Side-chain replacements in a minibinder against a Knr4/Smi1-like protein

The target is a Knr4/Smi1-like domain-containing protein from Thermoactinomycetaceae.

Target sequence: MNDFSFLKKYVLPSEHVEAPPGQKHVFYPLNKREVEEAEQRLNRTFPKELREFYFQIGYGFLCNNQVSFTTRIMDLHSIADLILGEDFWEDYDLVDEIAERPHRFPFFELGNDSLIFLDLSQETSAGIHPVDYAGIIIADSIEEFVRKLDARENYYLFIEI

Starting binder sequence: MSERERRRVRFTRLSPSEAEELRELLRRNGLEAEVYLQGVQARLTPEQVERAENLVEEFKRSR

The two are predicted to dock like this:
Amino acid sequence: MNDFSFLKKYVLPSEHVEAPPGQKHVFYPLNKREVEEAEQRLNRTFPKELREFYFQIGYGFLCNNQVSFTTRIMDLHSIADLILGEDFWEDYDLVDEIAERPHRFPFFELGNDSLIFLDLSQETSAGIHPVDYAGIIIADSIEEFVRKLDARENYYLFIEI
Amino acid sequence: MSERERRRVRFTRLSPSEAEELRELLRRNGLEAEVYLQGVQARLTPEQVERAENLVEEFKRSR
Repeated sequence: MNDFSFLKKYVLPSEHVEAPPGQKHVFYPLNKREVEEAEQRLNRTFPKELREFYFQIGYGFLCNNQVSFTTRIMDLHSIADLILGEDFWEDYDLVDEIAERPHRFPFFELGNDSLIFLDLSQETSAGIHPVDYAGIIIADSIEEFVRKLDARENYYLFIEI
Repeated sequence: MSERERRRVRFTRLSPSEAEELRELLRRNGLEAEVYLQGVQARLTPEQVERAENLVEEFKRSR
């Protein structure tokens, strides 16, 4: 179920390693301590599938056609800043809403100030939550979401209601 | 009339030295930015985003 192995070929050894030109996705690995430190800062655990993504892959950027704006699984520092309304995110207009609605868990940034959330109020299977963009369920899991993005960048813009 | 809302943008796929060079290029052109991960991030108005995109495209093409 939580099989992200198709993305492992895009994982670089560290943030200091230059990505090959034209690489479709770029990810950086995380260790267990980094994930646990972010959870301690947030005083909550990451949703199961997101936590597993961090352990199997890490964080980073999807789709190699992005020149200026990037679509990404947020790094731990930035996602914690966002949820707490701190630093780079301190004046973001949705900070209060995110704090008031913990069942909507942000995890993916679109680069145009938009976010994609997990909807923790629903389960599509045990510990697996649907992916919500602008109030529309666009995938039944993070795995499905990233597979769809891998197949078609920006697929979420073309979802029929 | 209302002020244009700033948007968060990222310009990635840069080495650490390229990110610092881009940050300085943007600053010289009046666009505040910071190095973050393998790139640069900024809070810019829509007009500033267009300017930044043009500068970034030139920067990447000249490499």

All structures and outcomes here come from computation, not from experiment.

The first step makes the replacements R7V/R8M on the binder's first strand. R7 rests against target N112, while R8 lies against target F88, W89 and Y92, hydrogen bonds to the F88 backbone and forms salt bridges with target D91 and D113. The variant ranks worse than the starting design and cannot be placed reliably on the target. Losing the charge and hydrogen bonding of R8 is a plausible cause, though R7V may contribute.

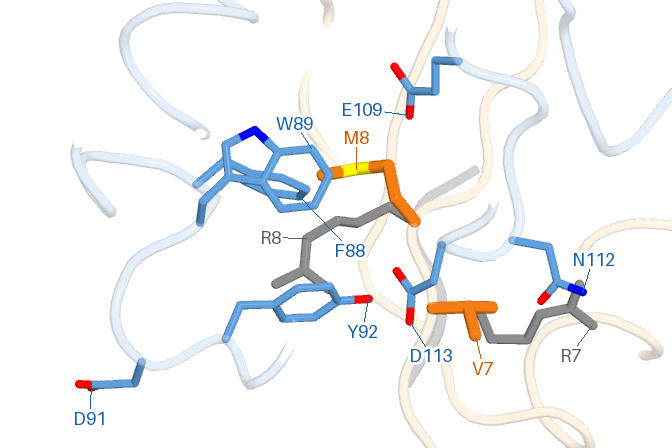
R7V/R8M beside target F88, W89, D91, Y92, N112 and D113, with old side chains in gray, new ones in orange and target residues in blue. In every panel, a dashed line is a polar contact in that particular model; the discussion ignores those that don't recur across predictions.

Again from the starting design, R8W/A42W replaces the same arginine along with a third-strand alanine that only grazes target F88. The modelled interaction gets weaker, and no dependable binding mode emerges. Tryptophan might seem suited to an aromatic patch, but it cannot pair with the aspartates, and the added bulk at either position may be hard to accommodate.

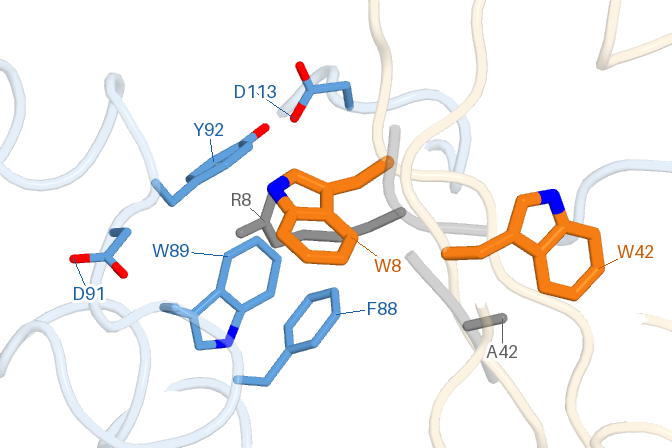
R8W/A42W with target F88, W89, D91, Y92 and D113.

L37P/E53D changes a loop leucine that contacts target Y59 and D75, and a second-helix glutamate that touches target S68 and F69 and hydrogen bonds to the serine. The ranking hardly moves, so the starting design stays. Proline only brushes target E15, while aspartate keeps the S68 bond and meets target V67. A new backbone bond from binder R10 to target F69 may help offset the lost packing.

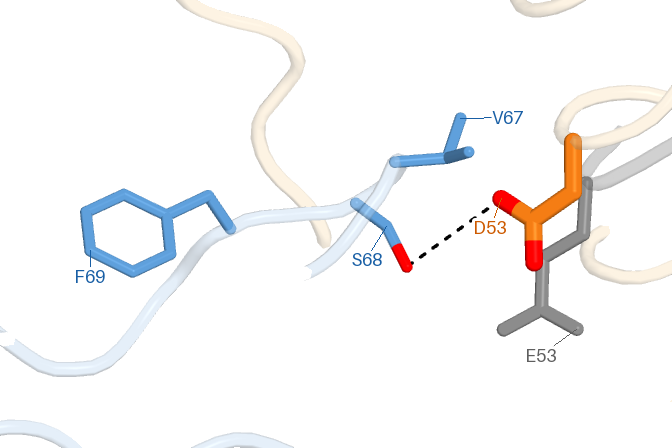
E53D near target V67, S68 and F69.

R10M removes a first-strand arginine that forms a salt bridge with target E109 but also lies against the like-charged target R72. This design ranks lower. With no trustworthy complex to inspect, one can only suggest that relieving the repulsion does not, in this background, repay what the arginine provides.

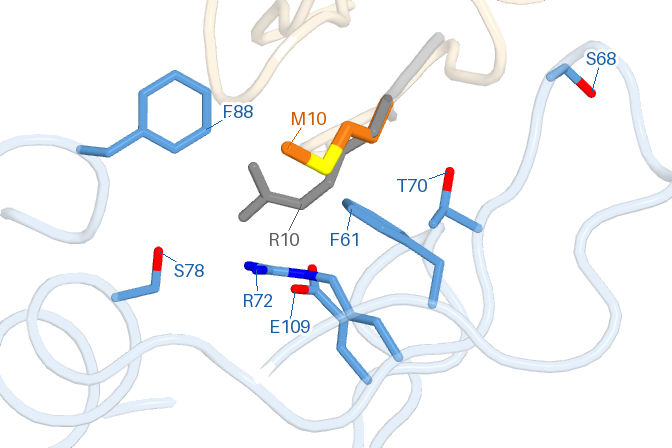
R10M among target F61, T70, R72 and E109.

The next step, R8N/E53S, shortens both the arginine in the target's aromatic and acidic patch and the glutamate against target S68 and F69. It ranks below the starting design, and its placement is uncertain. Asparagine is polar, but probably lacks the reach and charge needed at position 8; the serine's share cannot be separated.

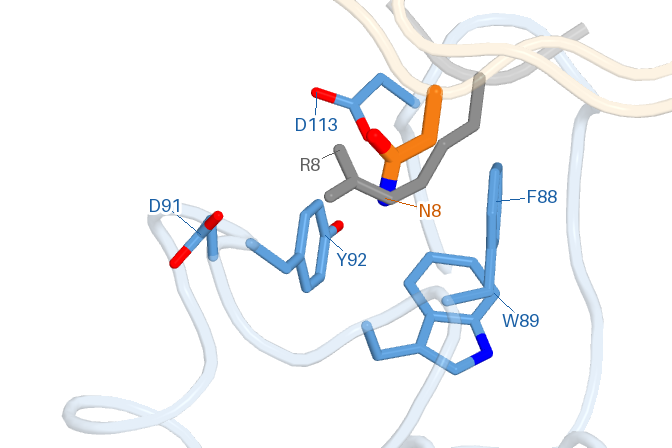
R8N with target F88, W89, D91, Y92 and D113.

In F11Y/Q41I, the binder's first-strand phenylalanine starts out against target S68 and its third-strand glutamine against target F88. The pair ranks worse. No convincing docked arrangement results, so the contacts cannot say whether the added hydroxyl or the branched isoleucine is responsible.

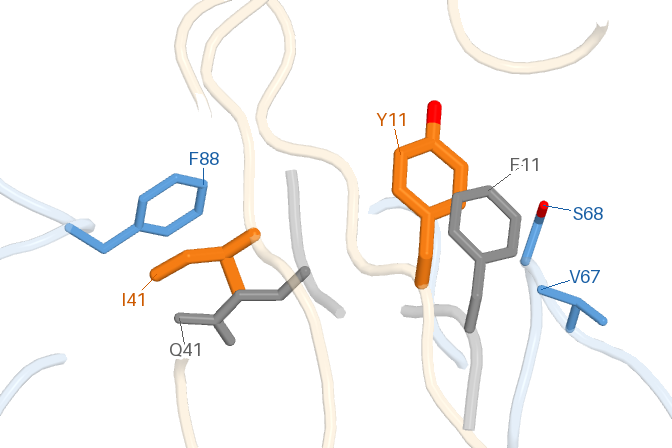
F11Y/Q41I near target V67, S68 and F88.

R13G/Q41R changes that glutamine on target F88 again, together with a loop arginine that touches target N64 and hydrogen bonds to the backbone of target Q23. The result is about level with the starting design, which is retained. G13 makes no lasting contact, and R41 stays on F88. Either R13 contributes little in this arrangement or R41 makes up for its loss.

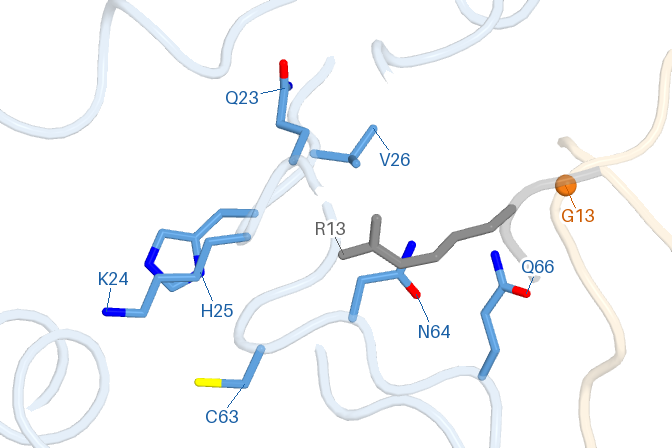
R13G with target Q23, V26 and N64.

R10M/R43K combines replacement of the arginine between target R72 and E109 with a change on the third strand, where R43 leans on target F88 and pairs with target D91. The modelled interaction gets stronger, and this becomes the best design so far. M10 lies against target F61, and its backbone hydrogen bonds to the target around T70. K43 keeps the old contacts and adds a hydrogen bond to the F88 backbone. Since R10M alone ranks lower, the lysine makes the difference in this background, perhaps because its shorter side chain lets the sheet settle differently.

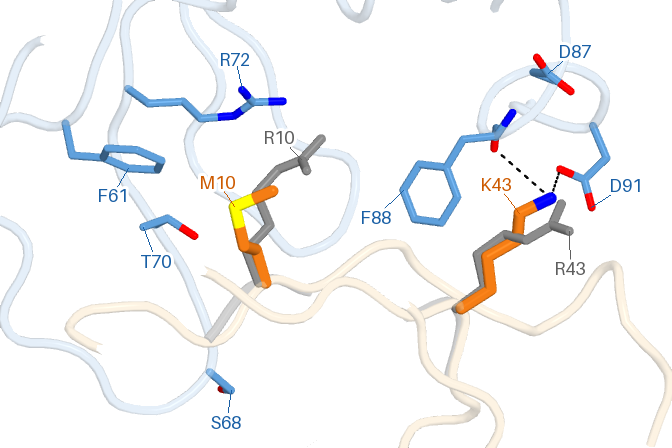
R10M/R43K with target F61, S68, T70, R72, F88 and D91.

On that new background, F11L replaces the ring lying against target V67 and S68. The design ranks higher, and the leucine is carried forward. It contacts target F69 instead, a more natural partner for a hydrophobic side chain than serine. Farther away, binder R4 gains contact with target D93 and a salt bridge to target D96, while binder R8 gives up target D91 and bonds to the backbone of target E90. The smaller residue seems to let the whole strand reseat.

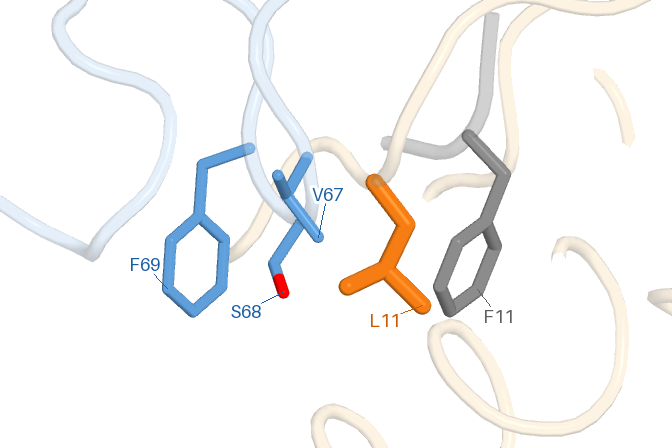
F11L beside target V67, S68 and F69.

R13G now comes alone. In the best design so far, this arginine lies across target V26, F61 and N64 and hydrogen bonds to N64. The variant ranks far worse and has no well-defined position on the target. The arginine is more extensively packed than in the starting design, which probably explains why a replacement tolerated earlier is now so costly.

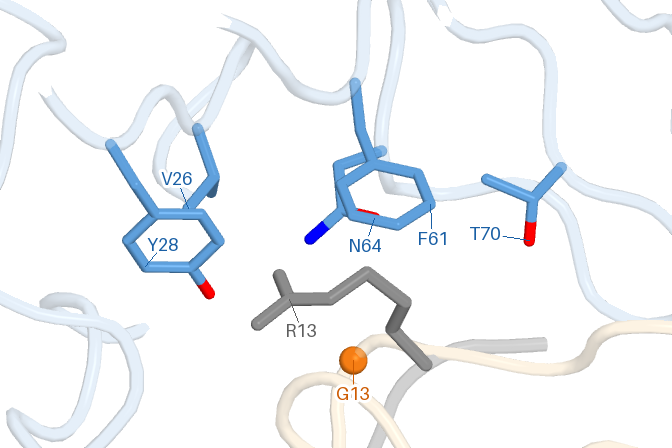
R13G among target V26, Y28, F61 and N64.

T12A/R13G removes the same arginine contacts and also trims the neighbouring threonine, whose backbone pairs with that of target S68. The modelled interaction becomes much weaker. A12 only skims target N64 and T70, G13 offers a backbone bond to N64, and binder R4 loses its salt bridge to target D96. The missing arginine could account for the drop, leaving the threonine's importance open.

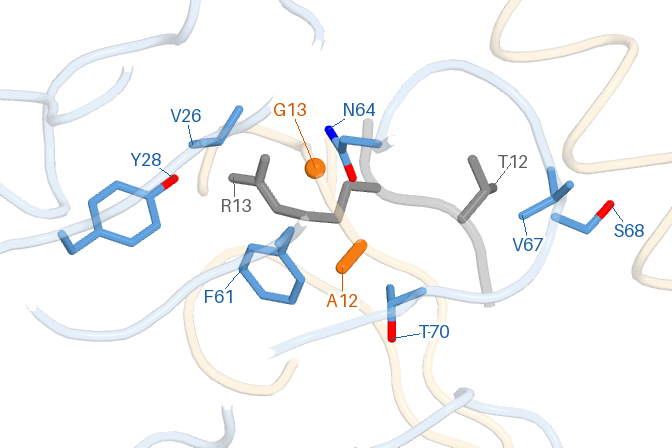
T12A/R13G with target V26, F61, N64, S68 and T70.

L11H/E57Y alters the leucine on target F69 and a second-helix glutamate that scarcely reaches target S68. It falls far below the best design so far, without a reliable model of the complex. A polar histidine probably suits F69 less well than leucine does, although the bulky tyrosine could also interfere.

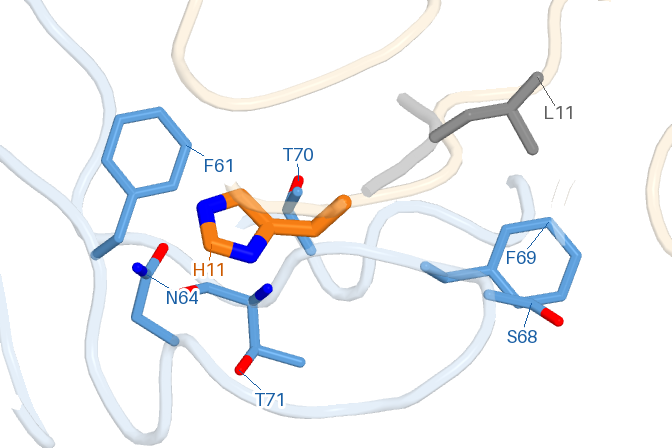
L11H, laid onto the earlier design's pose, near target S68, F69 and T70.

M10R/Q41R follows. The methionine contacts target F61 and T70, with backbone bonds to target T70 and G111, and the glutamine sits on target F88. This pair ranks better, and both replacements are kept. R10 preserves those contacts, adds a side-chain hydrogen bond to T70 and extends to target E109 and R72, despite the latter's positive charge. R41 remains on F88. The longer reach of R10 and extra positive charge facing a largely acidic surface may both help, but neither replacement can be credited alone.

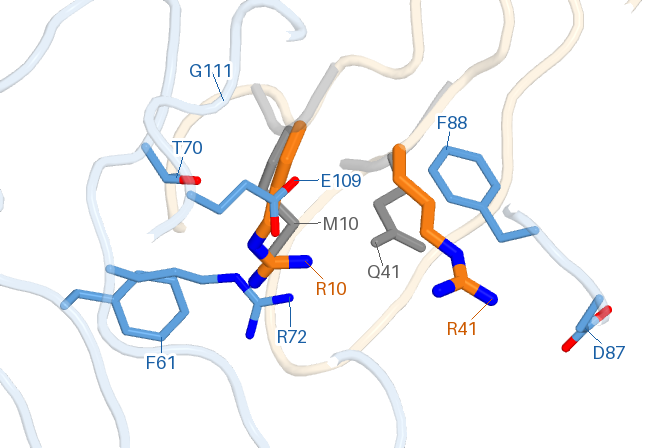
M10R/Q41R with target F61, T70, R72, F88, E109 and G111.

L11F puts phenylalanine back in place of the leucine touching target F69. The design ranks lower, so leucine stays. The ring returns to target V67 and S68, and binder R8 regains its salt bridge to target D91, but binder R4 lets go of target D93 and D96. This mirrors F11L and supports the idea that position 11 governs how the strand and the loop before it sit.

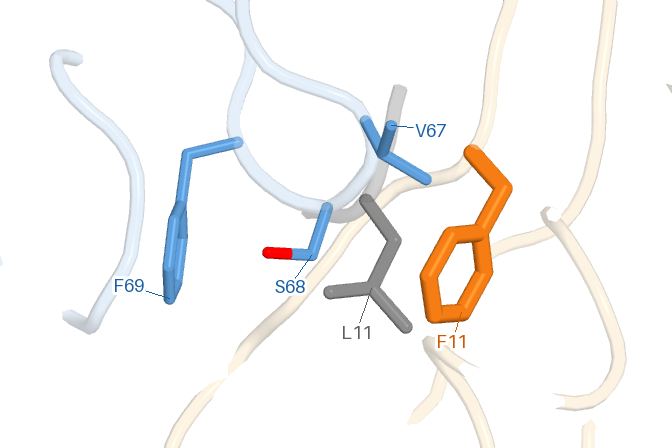
L11F beside target V67, S68 and F69.

E5R/R13G reverses the charge of a loop glutamate with no persistent target contact and removes the arginine spanning target V26, F61 and N64. The ranking drops sharply, and the binder finds no clear placement. Any benefit of added positive charge apparently cannot cover the loss of R13.

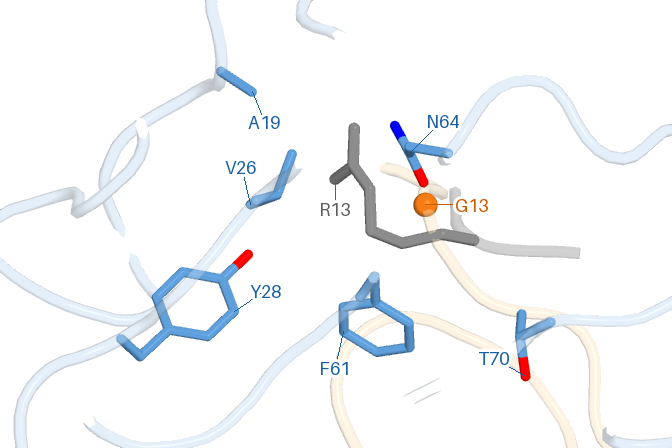
R13G, laid onto the earlier design's pose, with target V26, Y28, F61 and N64.

L11F/R13G changes both the leucine on target F69 and the arginine on target V26, F61 and N64. Compared with the best design so far, it ranks much lower. F11 again moves to target V67 and S68, G13 holds no stable contact, and binder R4 loses its pairing with target D96. Binder R8 and R10 gain salt bridges, which suggests that charge pairs alone do not substitute for well-placed packing.

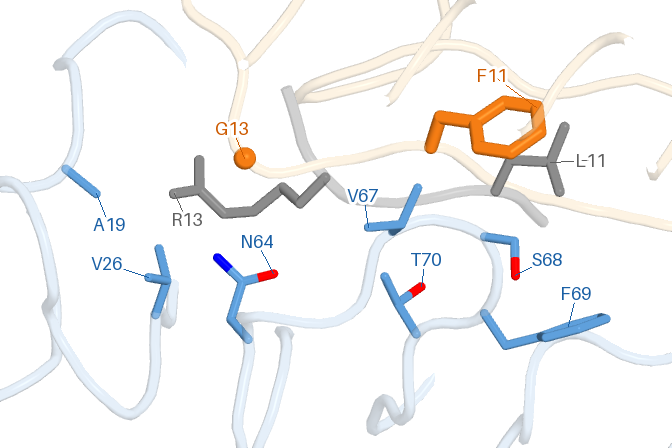
L11F/R13G with target V26, N64, V67, S68 and F69.

R13G is then made by itself in the design carrying R10 and R41, where R13 still covers target V26, F61 and N64. The modelled interaction gets far weaker. Glycine makes only glancing contact with N64, and binder R4 loses its backbone bond to target D93. R41 therefore does not rescue the replacement here; lost packing and a more flexible loop are the likely costs.

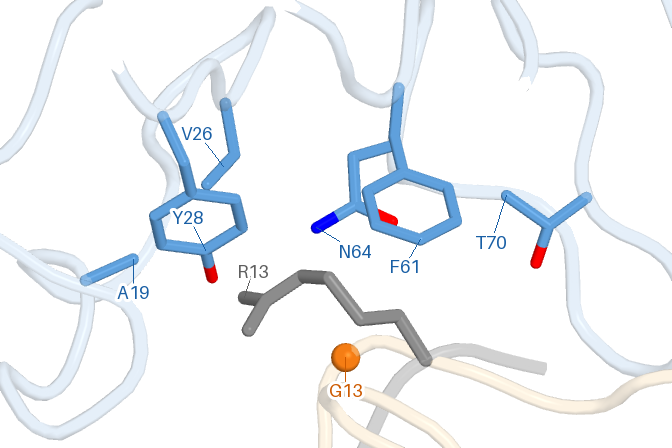
R13G near target A19, V26, Y28, F61 and N64.

R8W/A42L replaces the alanine at the edge of target F88 and the arginine that lies against target F88, W89 and Y92 and hydrogen bonds to the backbones of target F88, E90 and D113. The variant ranks far worse. The binder shifts, W8 finds no steady partner, L42 still hardly reaches F88, and binder R4 leaves target D93. As with the earlier replacements at position 8, the site seems to need arginine's combination of length and hydrogen bond donors, though R8 is never changed alone.

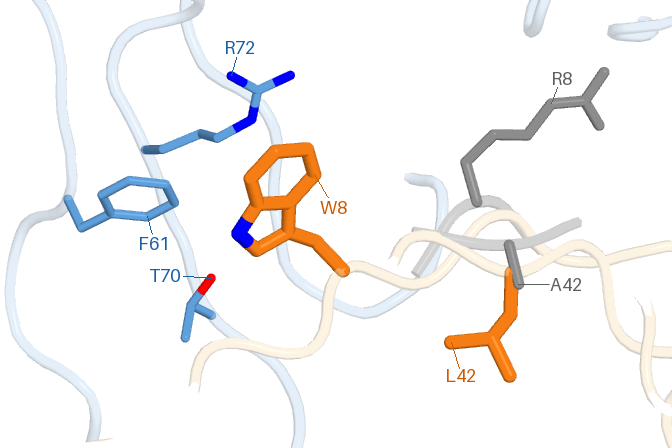
R8W/A42L, with the old binder laid onto the new pose, and target F61, T70 and R72.

The best design overall carries F11L/Q41R/R43K, with position 10 back at its original arginine. It ranks far better than the starting design, and its interface is predicted with confidence.

Final binder sequence: MSERERRRVRLTRLSPSEAEELRELLRRNGLEAEVYLQGVRAKLTPEQVERAENLVEEFKRSR

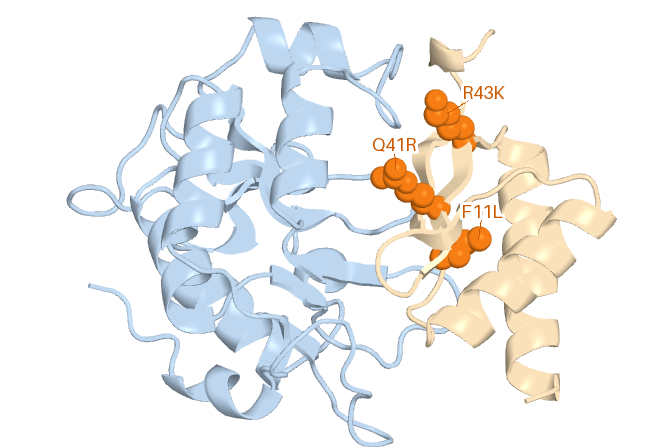
The whole final complex, with the target in pale blue, the binder in pale orange and the side chains that differ from the start as orange spheres.

The predictions favor a binder whose first strand and flanking loops form backbone hydrogen bonds with the target, from binder R4 on target D91 and D93, through R8 on target D113 and R10 on target T70 and G111, to T12 on target S68. Along this stretch they favor arginine at position 8 for the target's F88, W89 and Y92 patch, and arginine at 13 across target V26, F61 and N64. Position 11 does best with leucine, a medium-sized aliphatic residue that meets target F69 and accompanies the salt bridge from binder R4 to target D96. Position 10 takes a long side chain over target F61 and T70, with the choice between arginine and methionine depending on the rest of the binder.

Around this core, the best-ranked arrangement sets the basic binder residues R41 and K43 against target F88, while binder Y36, L37 and Q38 reach target D75, Y59 and Y28, and binder V49 and E53 help cover target F69. The predictions argue against glycine at 13 once the arginine is packed, against rings at 11 and, with the caution due to paired replacements, against methionine, asparagine or tryptophan at 8. They also favor retesting a replacement after the interface has shifted, since its effect can change with the background.